# Nanobody variants against ribosomal protein bS16c

A binder at this site has to fit a surface where hydrophobic and aromatic side chains lie among glutamines, charged residues and exposed backbone, spread over helices and loops. The surface belongs to small ribosomal subunit protein bS16c from Caryophyllales, and the binder was a 124-residue nanobody. All structures and binding effects were computed rather than measured.

Target sequence: MVKLRLKRCGRKQRAVYRIVAIDVRSRREGRDLQKVGFYDPIKNKTYLNVPAILYFIQKGAQPTETVYDILKRAAVFKEFHFNQTKFN

Starting nanobody: DVQLVESGGGLVQPGGSLRLSCAASGRTSYTRTMGWFRQAPGKEREFIGAIRLSDGSTYYAVSEKGRFTISRDNSKNTLYLQMNSLRPEDTAVYYCAASPLLKIRTSESYYDYWGQGTLVTVSS

This is the structural model for those sequences.
């Protein structure tokens, strides 16, 4: 199974995260298939390779909850329209 | 993008039955689960049930206790909700939703594509 998950990098006190497609069942320690983005929580900066992310999702890759939240906030599923209108 | 269009809503008497349909079009290869939600007047949207498209596995909210059945026709990209033994408290706007996630989720925040809803009124 391929997951889209955060992989911590950078220095100990200045952690940043790569967003990676990774095969978690690989005997080789869940070898990274591809980097698809970057997330800096301190500077609140996000870079996404949207075409690559959608390609992996189309192939059945599953984002972790944290990655899913990043993708949703970045409108990766854009043109998603949520009808919030109530009856009243 | 994925477009969802619900149909089949209407007025029905208590004890009656109704079958809702949801036609999916567009980039349906991005969808792995589909579900039904409803929103009654003055209430929050609530989960009814969902189906995994790959194997037809279903999960229903406990409150529905066998009155509602979800099914699909993959050849038509259509999701169904069969509702039986309808009660006035089932009056709501019913929504079809879709998710790229394989795991069935009950929170609406995990569903990225939504239809406009279809109104079901259960009244004498």
């Amino acid at each position: 199974m391929v997951k889209l998950r955060l992989k911590r990098c950078g220095r100990k006190q200045r952690a940043v995260y790569r967003i990676v497609a990774i095969d978690v069942r690989s005997r080789r320690e869940g070898r990274d298939l591809q980097k698809v983005g970057f997330y800096d929580p301190i500077k609140n900066k996000t870079y996404l390779n949207v075409p690559a992310i959608l390609y992996f999702i189309q192939k059945g890759a599953q984002p972790t909850e944290t990655v899913y939240d990043i993708l949703k906030r970045a409108a990766v599923f854009k043109e998603f329209h949520f009808n919030q209108t109530k009856f009243n | 993008d994925v477009q969802l269009v619900e149909s089949g809503g209407g007025l029905v008497q208590p004890g009656g039955s109704l079958r809702l349909s949801c036609a999916a079009s567009g980039r349906t290869s991005y969808t792995r689960t589909m579900g039904w939600f409803r929103q009654a007047p003055g209430k929050e949207r609530e989960f009814i049930g969902a189906i995994r498209l790959s194997d037809g596995s279903t999960y229903y909210a406990v409150s529905e206790k066998g009155r509602f059945t979800i099914s699909r026709d993959n050849s038509k990209n259509t999701l169904y909700l069969q509702m039986n033994s309808l009660r006035p408290e089932d009056t709501a706007v019913y929504y079809c939703a879709a998710s790229p996630l394989l795991k069935i989720r009950t929170s609406e925040s995990y569903y990225d594509y939504w239809g406009q809803g279809t109104l079901v009124t259960v009244s004498s």

Numbering is sequential along each chain and follows no antibody scheme. Initially, the binder's CDR1 lay against target L54, I57 and Q58, while CDR3 spanned target Q62, P63, E65, Y68, K72 and F77. Each variant carried one edit and was compared with the working design, meaning the best design up to that point.

## 1. Y30L

With Y30L applied in CDR1, predicted binding to the target was enhanced. The tyrosine had rested against target L54 and Q58. Leucine kept those contacts and also reached target I57, which suggests that a compact, branched side chain fitted this hydrophobic helix surface better than a flat ring. Y30L entered the working design.

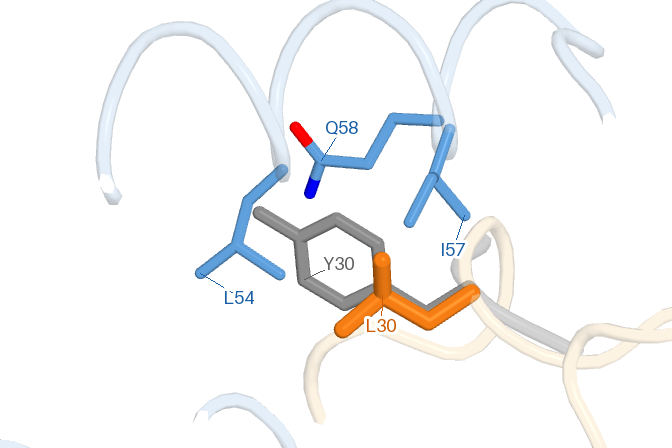
Y30L is shown with the old side chain in gray, the new one in orange and target L54, I57 and Q58 in blue. These views use one predicted model apiece and draw its polar contacts as dashes; the text goes by what most predictions agree on, which may be fewer bonds.

## 2. S29F

Per the model, S29F in CDR1 probably impaired recognition of the target. Phenylalanine touched target Q58, as serine had, but the neighbouring binder L30 came away from target I57 and Q58. Binder P100 also lost its backbone hydrogen bond to target Q62. The bulky ring may have changed how both loops were seated, and the edit was dropped.

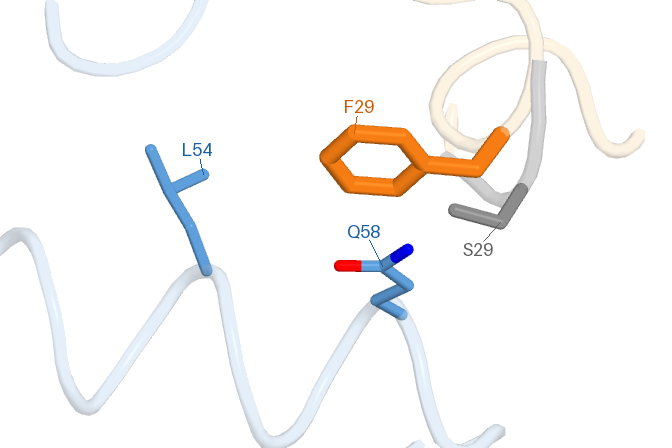
S29F is shown with target L54 and Q58.

## 3. Y110R

Y110R in CDR3 improved predicted binding. Arginine preserved the tyrosine's packing and backbone hydrogen bond with target Y68 and added salt bridges to target E65 and D69. Binder S109 also regained a backbone hydrogen bond to Y68. The acidic residues lie about a helical turn apart, a spacing that plausibly suited a long, positively charged side chain. Y110R was carried forward.

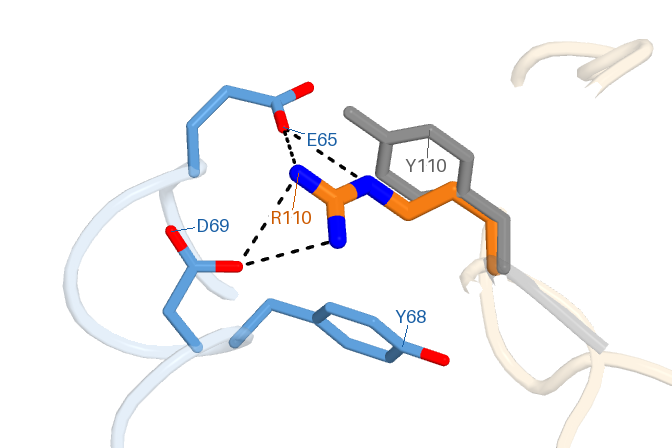
Y110R is shown with target E65, Y68 and D69.

## 4. S29F alongside R110

With S29F applied to the updated working design, modelled binding was greatly reduced. Here serine had been hydrogen bonded to target Q58, whereas phenylalanine could only lean against it. Binder L30 lost contact with target L54 and Q58, and the backbone bond from binder P100 to target Q62 disappeared again. This repeated disturbance suggested too little room for a ring, and serine stayed.

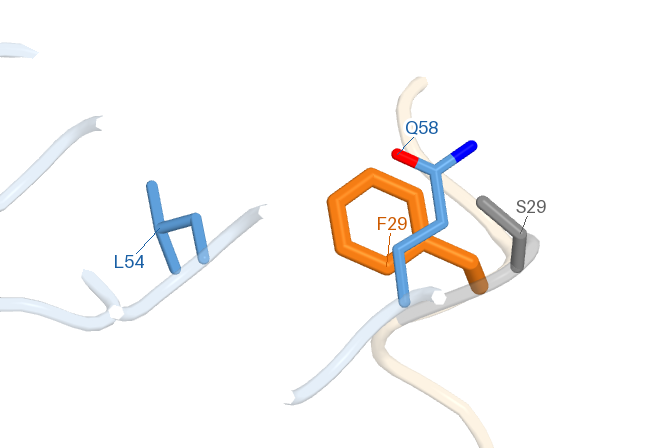
S29F in the R110 background is shown with target L54 and Q58.

## 5. S109F

Per the model, S109F in CDR3 probably left recognition of the target intact. Serine had made backbone hydrogen bonds with target Y68 and K72, while phenylalanine only grazed those residues. The bonds therefore seemed to contribute little, or their loss was offset in a way the contacts did not reveal. The working design kept S109.

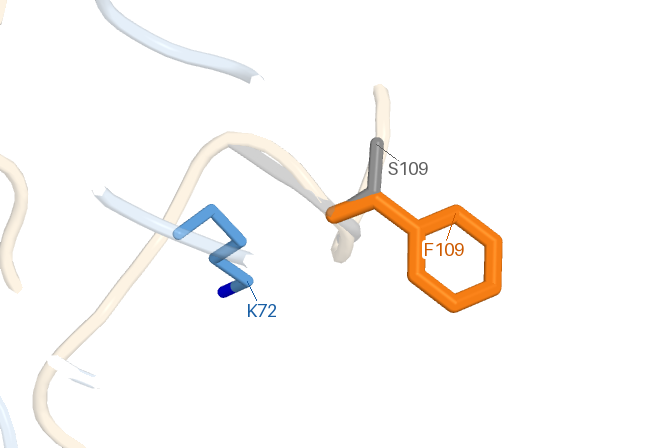
S109F is shown with target K72.

## 6. P100Q

P100Q in CDR3 sharply weakened predicted binding. Proline had sat against target F77 and shared a backbone hydrogen bond with target Q62. The glutamine variant could not be placed reliably on the target, so its contacts could not be interpreted. A polar amide may have been costly to bury beside an aromatic surface, although that remained conjecture. The edit was discarded.

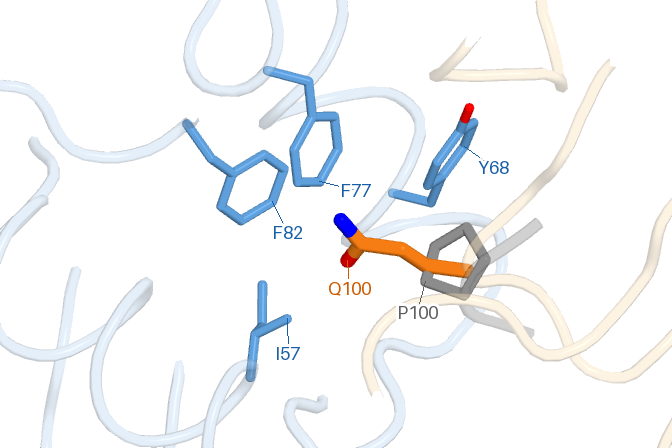
P100Q is shown with target I57, Y68, F77 and F82.

## 7. L30N

With L30N applied in CDR1, binding was expected to fall. Leucine had covered target L54, I57 and Q58, but asparagine made only marginal contact with them, and binder S29 lost its hydrogen bond to Q58. Because asparagine is close to leucine in size, the result implied that this patch called for hydrophobic character as well as compactness. L30 was retained.

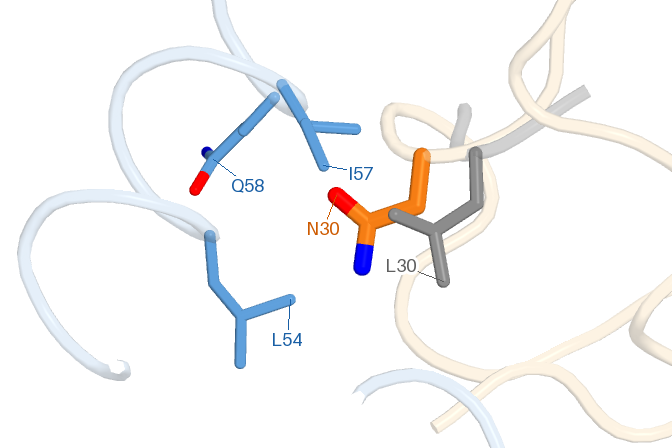
L30N is shown with target L54, I57 and Q58.

## 8. Y111L

Per the model, Y111L in CDR3 probably impaired recognition severely. The backbone hydrogen bond to target K72 survived, so the residue's own contacts did not explain the loss. Elsewhere, binder L30 separated from target L54, and binder S109 lost its backbone bond to target Y68. The tyrosine may have supported the shape of the loop, and it stayed in the working design.

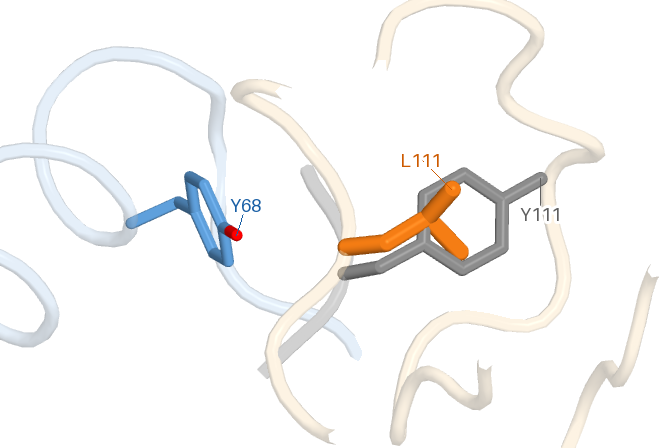
Y111L is shown with target Y68.

## 9. L102Y

L102Y in CDR3 greatly weakened computed binding. Tyrosine still lay against target Q62, but it exchanged leucine's backbone hydrogen bond with that residue for a bond to the backbone of target G60. Binder P100 gained contact with target Y68 while losing its own bond to Q62, and binder L101 left target P63. The larger ring apparently pulled this stretch out of alignment with the target loop. Leucine was kept.

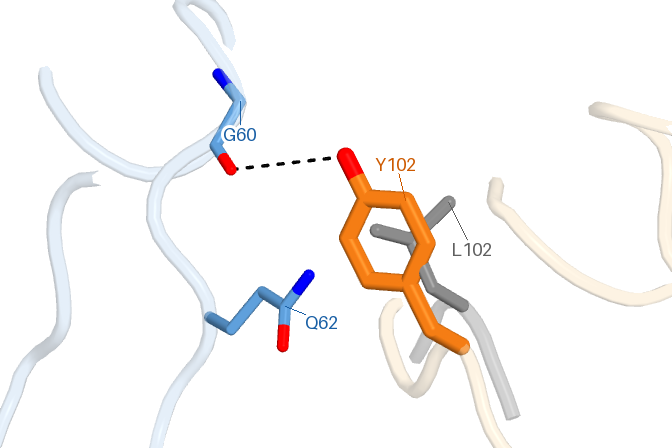
L102Y is shown with target G60 and Q62.

## 10. D112M

With D112M applied in CDR3, predicted binding dropped steeply. Aspartate had formed a hydrogen bond with target Y68 and a salt bridge with target K72, while also touching Y68 and F77. Methionine preserved only the packing, and binder Y111 lost its backbone bond to K72. Nonpolar contact seemed a poor substitute for the carboxylate's interactions, and the edit was dropped.

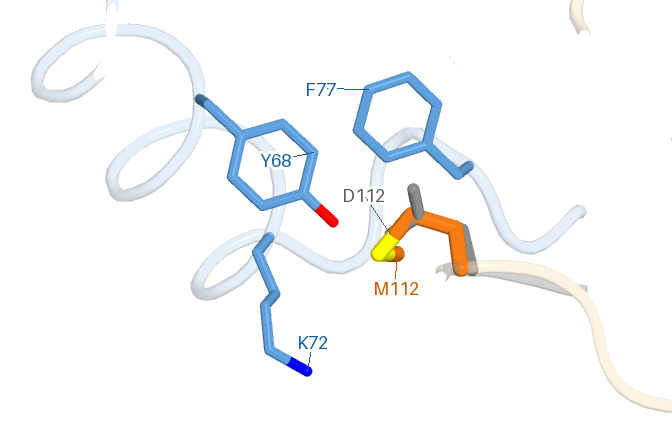
D112M is shown with target Y68, K72 and F77.

## 11. D112L

Per the model, D112L probably caused a large loss of recognition. No dependable arrangement of the complex emerged, leaving the new contacts uncertain. Leucine resembles aspartate in its branching, but its side chain can supply neither the hydrogen bond to target Y68 nor the charge that paired with target K72. That was a likely cause of the loss, and D112 remained.

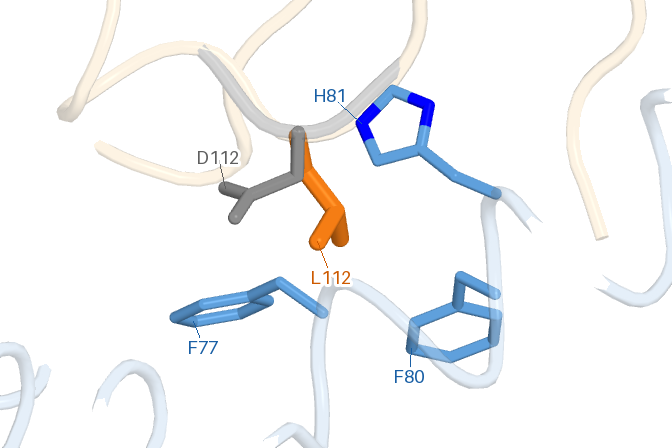
D112L is shown with target F77, F80 and H81, with the old binder superimposed on the new pose.

## 12. R110F

R110F in CDR3 weakened modelled binding. Phenylalanine maintained the packing and backbone hydrogen bond with target Y68, but the salt bridges to target E65 and D69 were gone, as was binder S109's backbone bond to Y68. Like the original tyrosine, this ring left the acidic residues unengaged, which probably explained its disadvantage. Arginine stayed.

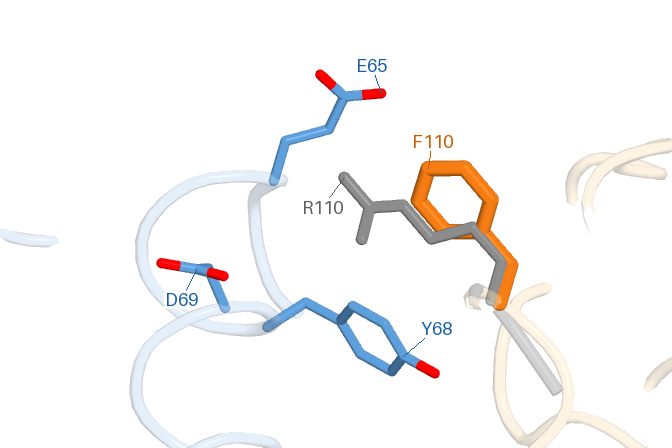
R110F is shown with target E65, Y68 and D69.

## 13. P100V

With P100V applied in CDR3, binding was predicted to strengthen. Valine retained proline's contact with target F77 and the backbone hydrogen bond to target Q62, and it also nestled against target I57 and Y68. A small, branched hydrocarbon seemed to fill this nonpolar space more completely, a reading consistent with the poor result for polar glutamine. P100V joined the working design.

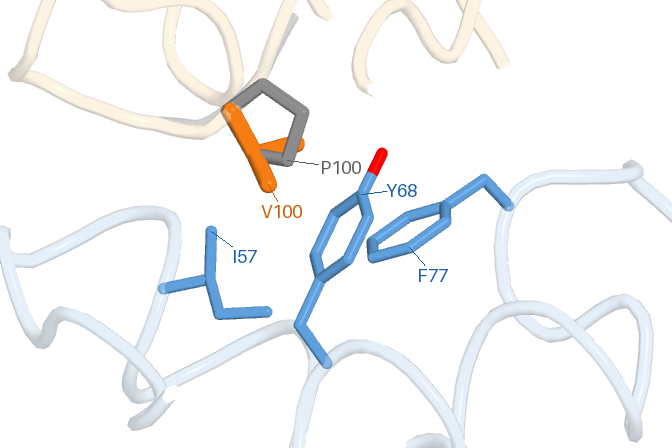
P100V is shown with target I57, Y68 and F77.

## 14. S109M

Per the model, S109M in CDR3 probably left recognition about the same. Methionine kept the backbone hydrogen bond to target Y68 and lost the one to target K72. Serine, phenylalanine and methionine had now all fared similarly, suggesting that the side chain here had little part in the interface. The edit was not adopted.

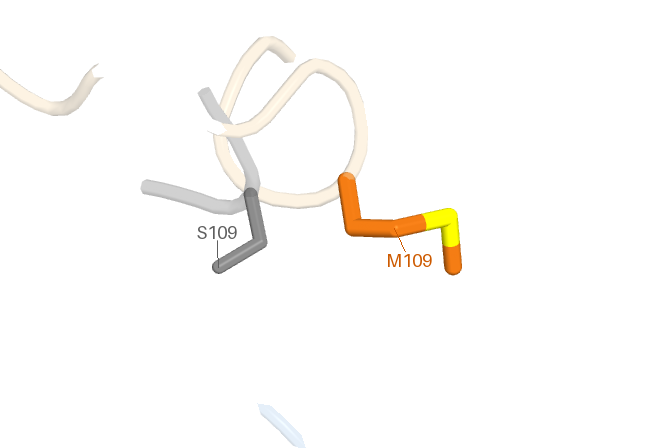
S109M is shown with no target residue near enough to be drawn.

## 15. D112L alongside V100

D112L greatly weakened predicted binding in the design carrying V100. This time the contacts could be read: leucine lay against target Y68, K72 and F77, without aspartate's hydrogen bond or salt bridge. Binder Y111 lost its backbone bond to K72, and binder L30 parted from target L54. A new contact between binder framework residue D1 and target K78 evidently did not compensate. The result again pointed to a need for the carboxylate, and D112 was kept.

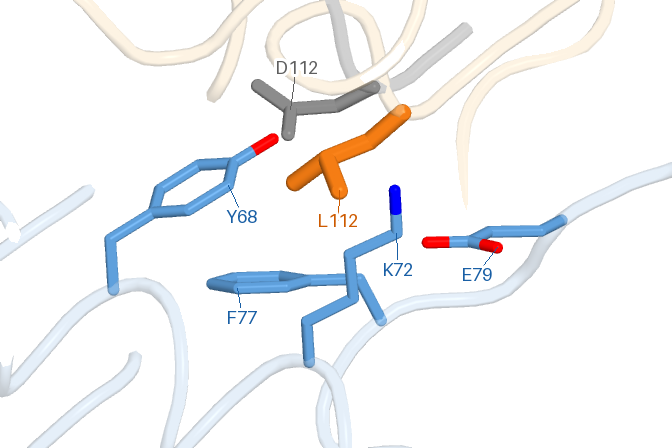
D112L in the V100 background is shown with target Y68, K72, F77 and E79.

## 16. L101M

With L101M applied in CDR3, computed binding was maintained. Methionine met target P63 and Y68 just as leucine had, although binder S109 lost its backbone hydrogen bond to Y68. Either medium-sized hydrophobic side chain appeared able to cover the proline and tyrosine rings. The working design retained leucine.

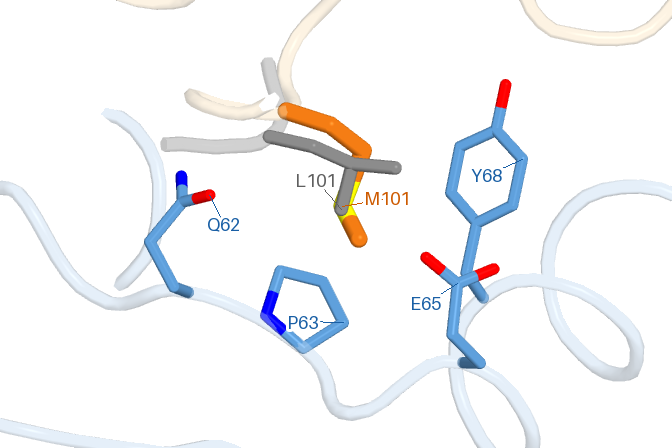
L101M is shown with target Q62, P63, E65 and Y68.

## 17. R110H

Per the model, R110H probably preserved recognition of the target. Histidine replaced the salt bridges to target E65 and D69 with a hydrogen bond to E65, keeping the packing and backbone bond with target Y68. Binder S109 lost its backbone bond to Y68, as it had with R110F. Set beside tyrosine and phenylalanine, histidine suggested that a polar link to E65 could suffice without a salt bridge. R110 remained in place.

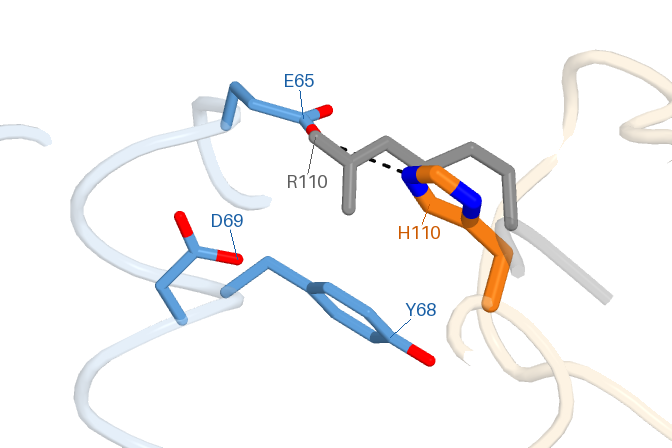
R110H is shown with target E65, Y68 and D69.

## 18. S29D

S29D in CDR1 had no clear effect on predicted binding. Aspartate preserved serine's hydrogen bond to target Q58 and added some packing against the same residue. The position seemed to accept small polar side chains, charged or neutral, more readily than the bulky phenylalanine. Serine was kept.

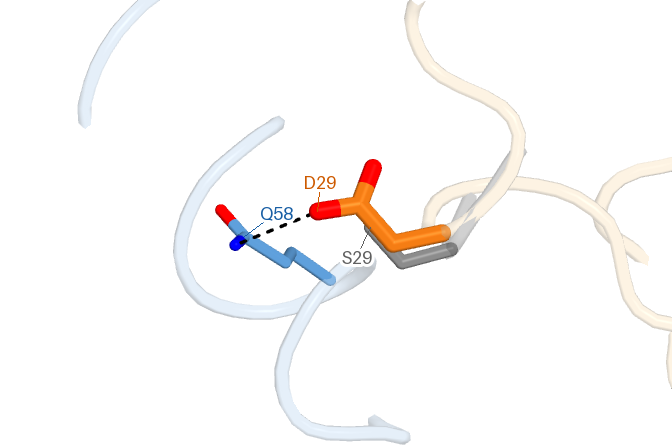
S29D is shown with target Q58.

## The final design

The best design overall was variant 13, which combined Y30L, Y110R and P100V. Its predicted binding was far better than that of the starting nanobody, and its interface was modelled with confidence.

Final sequence: DVQLVESGGGLVQPGGSLRLSCAASGRTSLTRTMGWFRQAPGKEREFIGAIRLSDGSTYYAVSEKGRFTISRDNSKNTLYLQMNSLRPEDTAVYYCAASVLLKIRTSESRYDYWGQGTLVTVSS

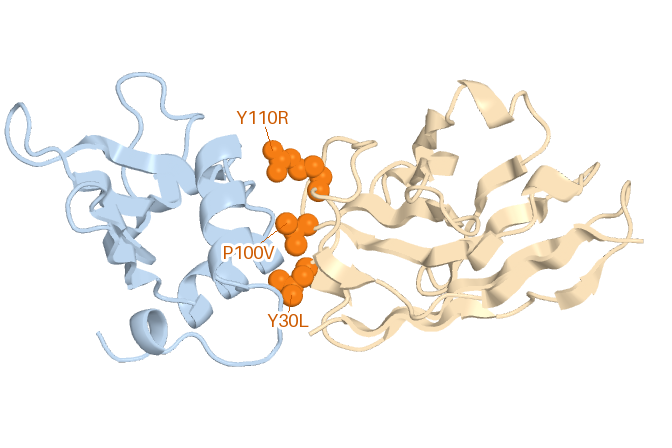
The whole final complex is shown with the target in pale blue, the binder in pale orange and the side chains that differ from the start as orange spheres.

## What this target wants from a binder

The predictions favored aliphatic side chains of modest size on the target's hydrophobic surfaces. Leucine suited binder position 30, against target L54, I57 and Q58, and valine suited position 100, among target I57, Y68 and F77. Leucine or methionine served at position 101, over target P63 and Y68. At position 102, leucine preserved the backbone pairing with target Q62.

Along the target helix bearing E65, D69 and K72, the predictions favored complementary polar groups. Binder position 110 did best with arginine or histidine reaching target E65, and position 112 with aspartate engaging target Y68 and K72. Tyrosine was preferred to leucine at binder position 111, possibly as support for the loop. Position 109 tolerated each side chain tried, and position 29 accepted serine or aspartate.

On the binder, the predictions argued against bulky rings at positions 29, 30 and 102, polar amides at 30 and 100, and purely nonpolar side chains at 110 and 112.